Target, the hydrolase MutT1 from Actinomycetota (possibly a single domain of it): MVLPKKTVEAAGGVVLRDREGGGVEVLLVHRPRYDDWSLPKGKLERGESFEDAAVREVLEETGLRCRLRDELEEVRYEDHKGRPKIVRYWLMDVAEDHGFEPNDEVDELRWLELHAAAALLTYEHDKELVAQTAAGGPAA

Starting design, a 72-residue minibinder: MSRAERRYERRLARALRPLMREFGRMLKALGIAPEQRPAIIDSVGDLSLDEQAAFLAVALPHGAEMLREMQQ

Backbone model:
Amino acid sequence: MVLPKKTVEAAGGVVLRDREGGGVEVLLVHRPRYDDWSLPKGKLERGESFEDAAVREVLEETGLRCRLRDELEEVRYEDHKGRPKIVRYWLMDVAEDHGFEPNDEVDELRWLELHAAAALLTYEHDKELVAQTAAGGPAA
Amino acid sequence: MSRAERRYERRLARALRPLMREFGRMLKALGIAPEQRPAIIDSVGDLSLDEQAAFLAVALPHGAEMLREMQQ
């Protein structure tokens, strides 16, 4: 008997900061493995909540310790093995900057205005999340 | 698993990272749709380390040479 495929669970963030001169910037990451620009995210560890995973993954990938705000619309798709995947995203504010160290998973960070960020992001679902942010808030 | 096998696997895994990055760049240069590239890359990444090495040595221009250089 083939057991049902386990859902892959991941969490990430739309990390915001105020721009000098007005407006908001969002943090994007470059992943050298995929040569893409995306939002910071990663898989849950065993026994971890989505919220804790979101904060931990952003800290690990970017060096930023963040506070969670509203949750954004979740993203669902199948991974390359046909497993269901759920990624949950939060708006985040920076609480503390521990410094960025480029690594094998993330080698560049970029702070961009929302429209520029949407243009640089590789994946449509990430662009949609940023569009939700520009419209004044997450889906509730 | 023996100590020698663990050292070999760690060395090989380290050597394969830049080849996988080059593979990702190749997919982009070939015009593979962005949404399809992660699945292809991850499918290669699910192979055993020796299988990844064999695949990347053939799939990349100069892949075998790159692999030898990265293991030095």
């Amino acid at each position: 008997m083939v057991l049902p495929k386990k859902t892959v669970e991941a969490a990430g963030g739309v990390v915001l900061r105020d721009r000098e001169g007005g407006g908001v910037e969002v943090l994007l990451v470059h992943r050298p493995r995929y040569d893409d620009w995306s939002l910071p995210k990663g898989k849950l560890e065993r026994g971890e909540s989505f919220e804790d995973a979101a904060v931990r993954e952003v800290l690990e990938e970017t060096g930023l310790r963040c506070r969670l705000r509203d949750e954004l619309e979740e993203v669902r798709y199948e991974d390359h093995k046909g497993r269901p995947k759920i990624v949950r995203y939060w708006l985040m504010d920076v609480a503390e900057d521990h410094g960025f160290e480029p690594n094998d998973e993330v080698d560049e960070l970029r702070w961009l205005e929302l429209h520029a960020a949407a243009a640089l992001l590789t994946y449509e679902h990430d662009k949609e999340l940023v569009a939700q942010t520009a419209a004044g808030g997450p889906a509730a | 698993m023996s100590r020698a096998e663990r050292r070999y696997e760690r060395r090989l895994a380290r050597a394969l990272r830049p080849l996988m990055r080059e593979f990702g760049r190749m997919l982009k240069a070939l015009g593979i749709a962005p949404e399809q590239r992660p699945a292809i890359i991850d499918s290669v990444g699910d192979l055993s380390l020796d299988e990844q090495a064999a695949f990347l040595a053939v799939a990349l221009p100069h892949g075998a040479e790159m692999l030898r250089e990265m293991q030095q």

The site was made mostly of target loops, which carried Pro32, Arg33, Tyr34, His80, Lys81, Asp104, Thr122 and Tyr123. His30 and Asp35 lay on strands and Glu124 in a helix. The binder faced this surface with its first two helices. Every structure and effect on binding described here is a model's informed guess, and none was measured.

The first candidate combined D42M and D46E in the binder's second helix. Asp42 had formed a salt bridge with the target's Arg33, hydrogen-bonded to its Tyr34, and rested against Tyr34 and His80. Asp46 had packed against and hydrogen-bonded to His80 while pairing with Lys81. The binder bearing both changes was predicted to engage the target far less tightly than the starting design, which remained the incumbent. The model could not place it reliably, so there were no new contacts to interpret. Losing the short carboxylates probably disrupted this polar network, though the blame could not be divided between the changes.

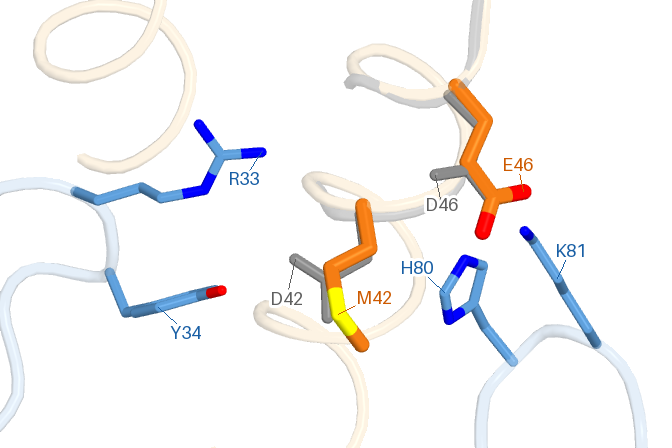
D42M and D46E, laid onto the earlier design's pose near target Arg33, Tyr34, His80 and Lys81, with old side chains gray, new ones orange and target residues blue. The close-ups each come from a single predicted structure, whose polar contacts are dashed; the discussion ignores those that don't recur across predictions.

Next came P34K, at a proline in the second helix that only grazed the target's Thr122 and Tyr123. With this change, binding was expected to weaken, and it was dropped. The lysine did pack against Thr122, so the contacts offered little explanation. Proline's rigidity may have helped to shape the start of the helix.

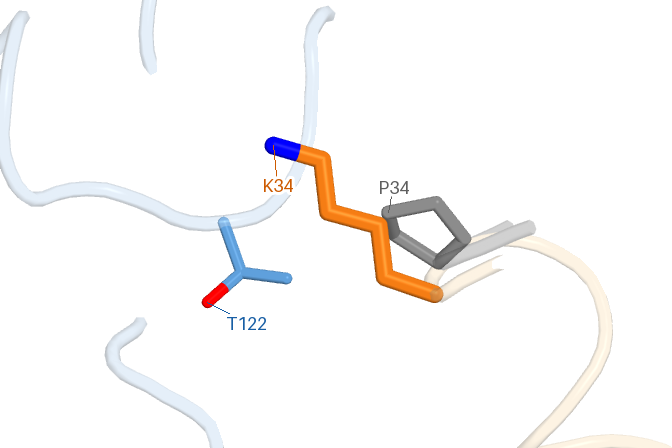
P34K beside target Thr122.

R21Q changed an arginine in the first helix that lay against the target's Pro32. Compared with the incumbent, this candidate showed a gain in predicted affinity and took its place. Gln21 kept the same contact with Pro32. The arginine had no salt bridge to lose, and a shorter, neutral side chain may have sat more comfortably near the target's positively charged Arg33.

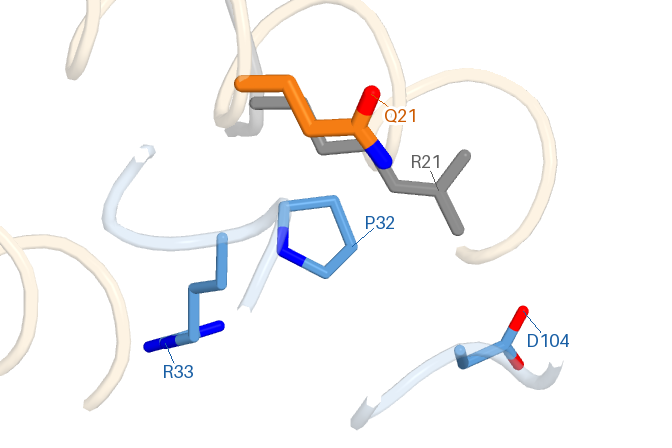
R21Q with target Pro32, Arg33 and Asp104.

D42E lengthened the binder aspartate that touched the target's Arg33, Tyr34 and His80. It weakened predicted binding severely and was discarded. Again no trustworthy pose emerged. Since glutamate preserved the charge, the position probably depended on geometry: an extra methylene could have pushed the carboxylate past its partners or crowded the aromatic rings. The longer methionine tried earlier fitted that reading.

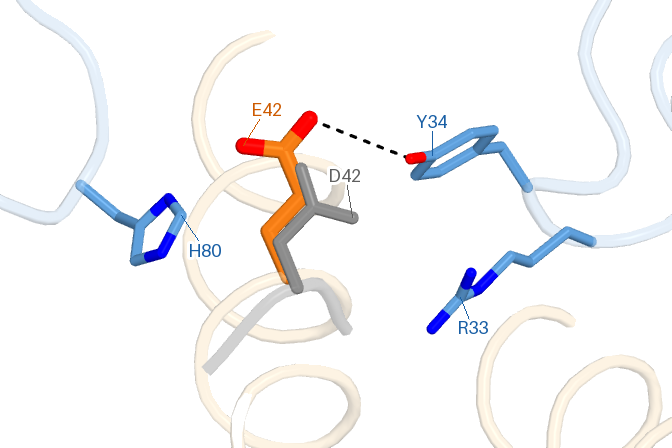
D42E with target Arg33, Tyr34 and His80.

D46S replaced the other aspartate, the partner of the target's His80 and Lys81. The binder bearing it was predicted to hold the target less tightly than the incumbent, so Asp46 stayed. Serine only brushed His80, and both the hydrogen bond and the salt bridge were gone. It presumably lacked the reach and charge to serve those residues.

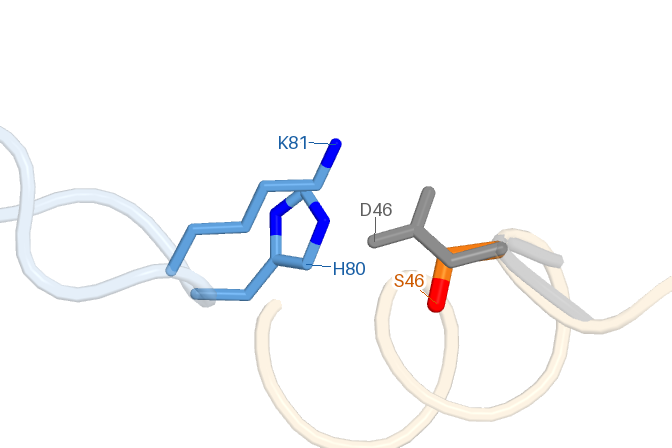
D46S with target His80 and Lys81.

P34L returned to the binder proline at the edge of the target's Thr122 and Tyr123. When it was applied, the modelled interaction weakened, and the proline was retained. Leucine packed against Thr122, but the binder's Lys28 lost a hydrogen bond to the backbone of target Asp35. A charged and a hydrophobic replacement had now fared alike, suggesting that proline's compact shape or backbone constraint mattered more than added contact.

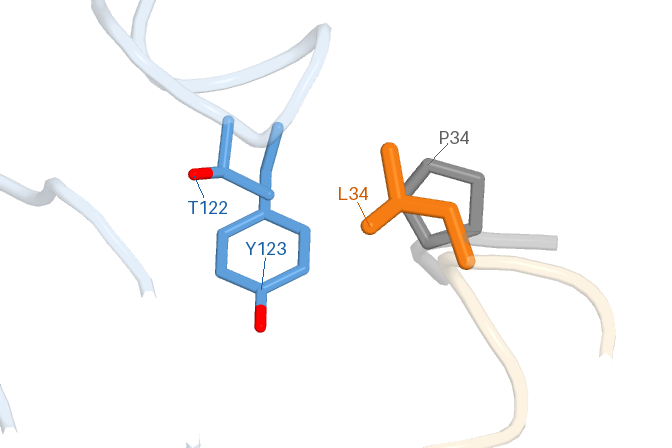
P34L with target Thr122 and Tyr123.

The next candidate paired P38A with Q71M. Pro38, in the second helix, had packed against the target's Tyr34 and Tyr123, whereas Gln71, in the fourth, had no lasting contact with the target. Relative to the incumbent, the pair brought a gain in computed affinity, and both were carried forward. Ala38 packed against Tyr34 alone, and Met71 stayed clear of the interface. Elsewhere, the binder's Met20 came against target Arg33 and its Pro34 settled onto Thr122 and Tyr123, while Asp42 lost its salt bridge to Arg33. Removing a proline from within the helix may have let the binder reseat itself, but neither change was tested alone.

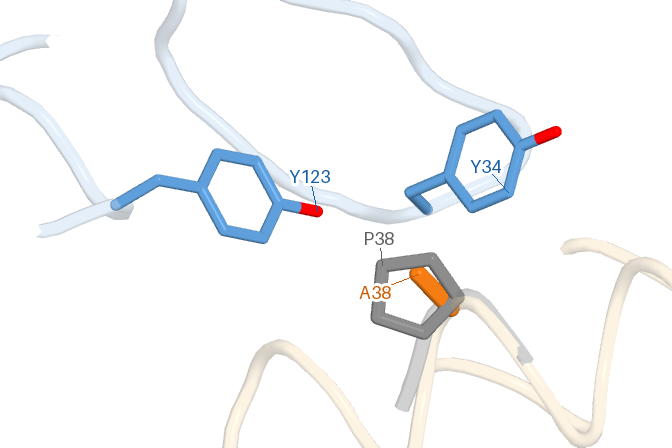
P38A with target Tyr34 and Tyr123.

Q21Y and A38E were then tried together, at binder residues resting on the target's Pro32 and Tyr34, respectively. They had essentially no effect on predicted binding and were not kept. Tyr21 packed against Pro32 and Arg33 and hydrogen-bonded to the backbone of Asp104, while Glu38 kept the Tyr34 contact and formed a salt bridge with target Arg31. The binder's Lys28 also gained packing against target Asp35, but Met20 left Arg33. The new polar bonds may only have repaid the cost of shedding water, or one change may have offset the other.

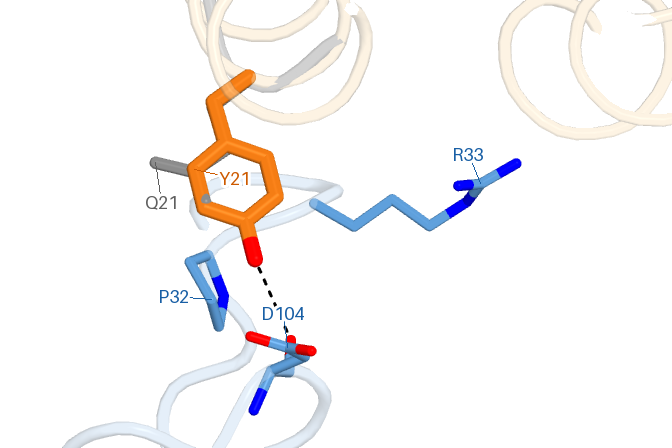
Q21Y with target Pro32, Arg33 and Asp104.

G24A added a methyl group in the first helix, where glycine had scarcely reached the target's Arg33. The binder bearing it was predicted to engage the target more tightly and became the incumbent. Ala24 packed against target Tyr34, the binder's Arg25 gained a salt bridge to target Asp35, and Ala38 now reached Tyr123. The methyl probably filled a small gap beside the ring, and alanine's preference for helices may also have steadied this stretch.

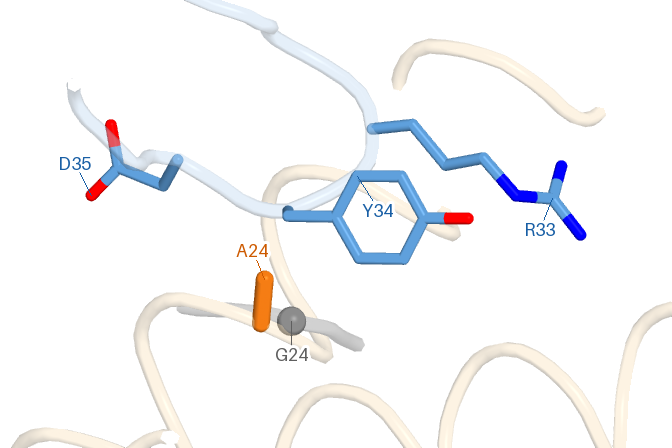
G24A with target Arg33, Tyr34 and Asp35.

A38V enlarged the binder alanine lying against the target's Tyr34 and Tyr123. With this change, binding was expected to stay about the same, and Ala38 remained. Valine touched both tyrosines, but the binder's Glu35 lost its packing against Tyr123. There seemed to be room for a little more bulk, though no reward for it.

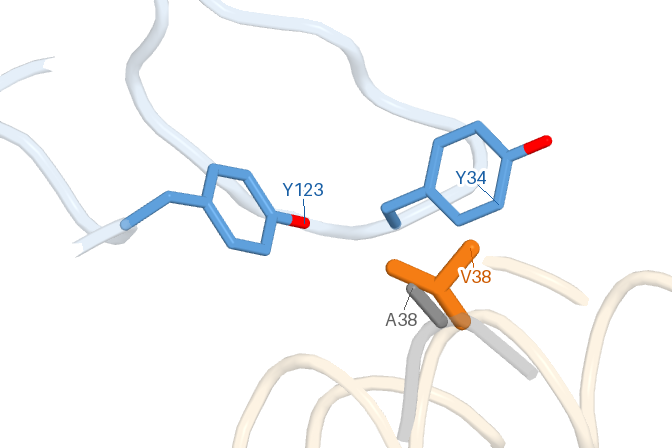
A38V with target Tyr34 and Tyr123.

S43T altered a serine in the second helix that just skimmed the target's His80. Against the incumbent, it showed no real change in predicted affinity and was set aside. Threonine touched His80 just as lightly, its extra methyl apparently finding nothing to pack against.

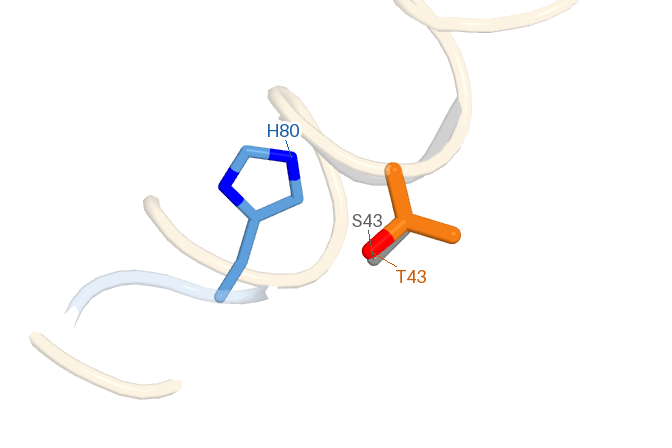
S43T beside target His80.

S43N put an amide in place of the same serine on the fringe of target His80. It left computed binding about where it was, and Ser43 stayed. Asparagine likewise made only glancing contact, suggesting that small polar residues were interchangeable here.

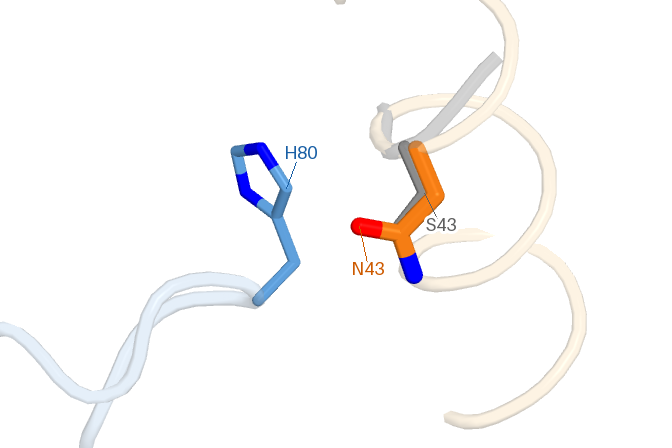
S43N beside target His80.

R17H and R25S together removed arginines from the first helix. Arg17 had packed against and formed a salt bridge with the target's Asp104, and Arg25 had done the same with its Asp35. The binder bearing both was predicted to bind less tightly than the incumbent and was passed over. His17 still lay against Asp104 and Ser25 hydrogen-bonded to Asp35, but neither salt bridge survived. Either loss could have been responsible.

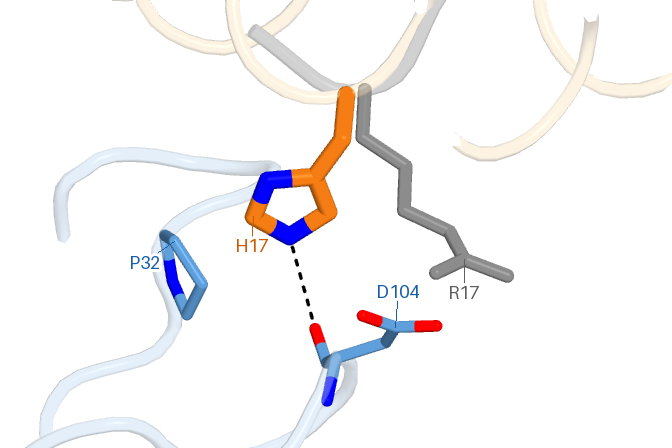
R17H with target Pro32 and Asp104.

R17H was then applied alone, replacing the binder's charged partner for target Asp104 while leaving Arg25 intact. Binding was expected to persist roughly unchanged, and the incumbent kept Arg17. Histidine again packed against Asp104 without a salt bridge, so that bridge appeared dispensable. By inference, the previous loss came mainly from R25S, at least alongside His17, with a serine hydrogen bond a poor substitute for arginine's charge and packing.

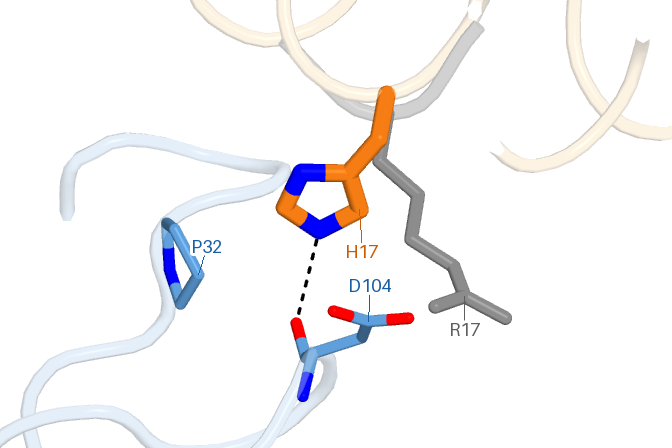
R17H with target Pro32 and Asp104.

I41L rearranged a side chain in the second helix that packed against the target's Arg33 and Tyr34. Compared with the incumbent, the candidate lost predicted affinity, and Ile41 was kept. Leucine held on to Tyr34 but no longer touched Arg33, and the binder's Ala38 also came off Tyr34. With size and hydrophobicity unchanged, isoleucine's branching close to the backbone was probably what suited this spot.

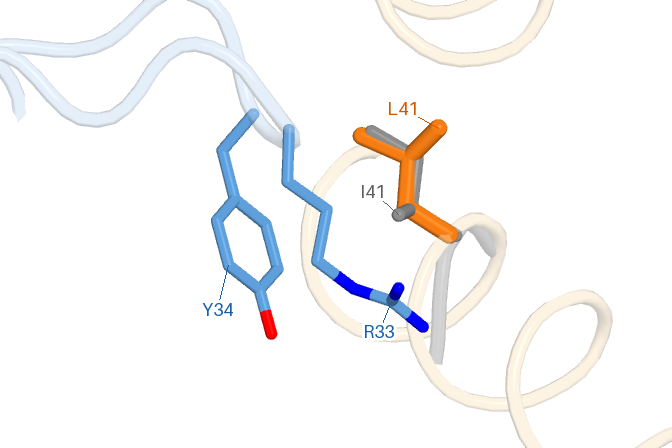
I41L with target Arg33 and Tyr34.

Another candidate joined E35Y to S43N, both in the second helix. The binder's Glu35 had rested on target Tyr123, and Ser43 had grazed His80. The pair made no appreciable difference to modelled binding and was not adopted. Tyr35 packed against the target's Tyr123 and His125 and hydrogen-bonded to the side chain and backbone of His125, while Asn43 remained peripheral. The contacts did not explain why this larger footprint earned nothing.

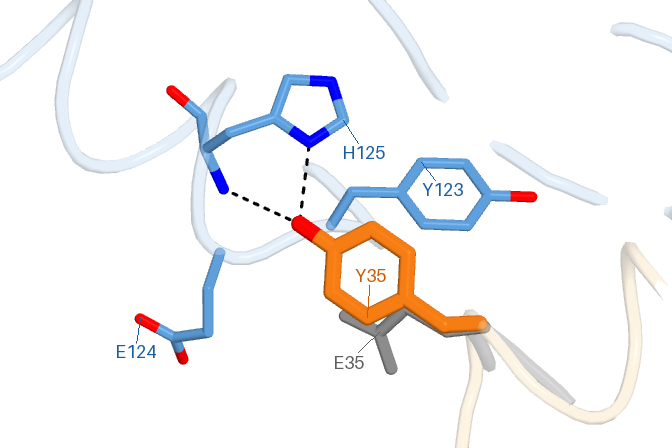
E35Y with target Tyr123, Glu124 and His125.

The best design overall carried R21Q, G24A, P38A and Q71M. It was predicted to bind far better than the starting design, with a confidently modelled interface.

Final design: MSRAERRYERRLARALRPLMQEFARMLKALGIAPEQRAAIIDSVGDLSLDEQAAFLAVALPHGAEMLREMMQ

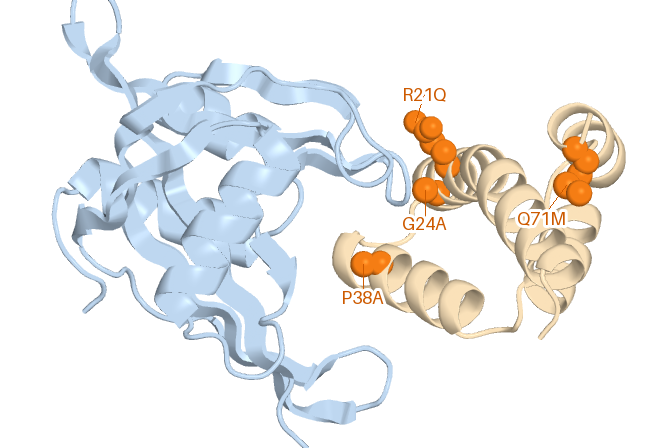
The final complex, with the target pale blue, the binder pale orange and the side chains that differ from the start shown as orange spheres.

The predictions favored a close fit around the target's Tyr34, supplied by alanine at binder position 24, isoleucine at 41 and a small residue such as alanine or valine at 38. They favored aspartate at 42, against target Tyr34 and His80, and at 46, for His80 and Lys81. Along the first helix, the preferred design offered neutral Gln21 to target Pro32, Met20 to Arg33, and positively charged Arg25 and Lys28 to Asp35, although positions 20 and 28 were never varied. Proline was preferred at binder position 34, against Thr122 and Tyr123. Binder positions 17, 35 and 43 tolerated the replacements tried, without benefit. The predictions argued above all against lengthening Asp42, and also against removing the charge at 46 or probably 25, putting leucine at 41, or replacing the binder's Pro34 with a longer side chain.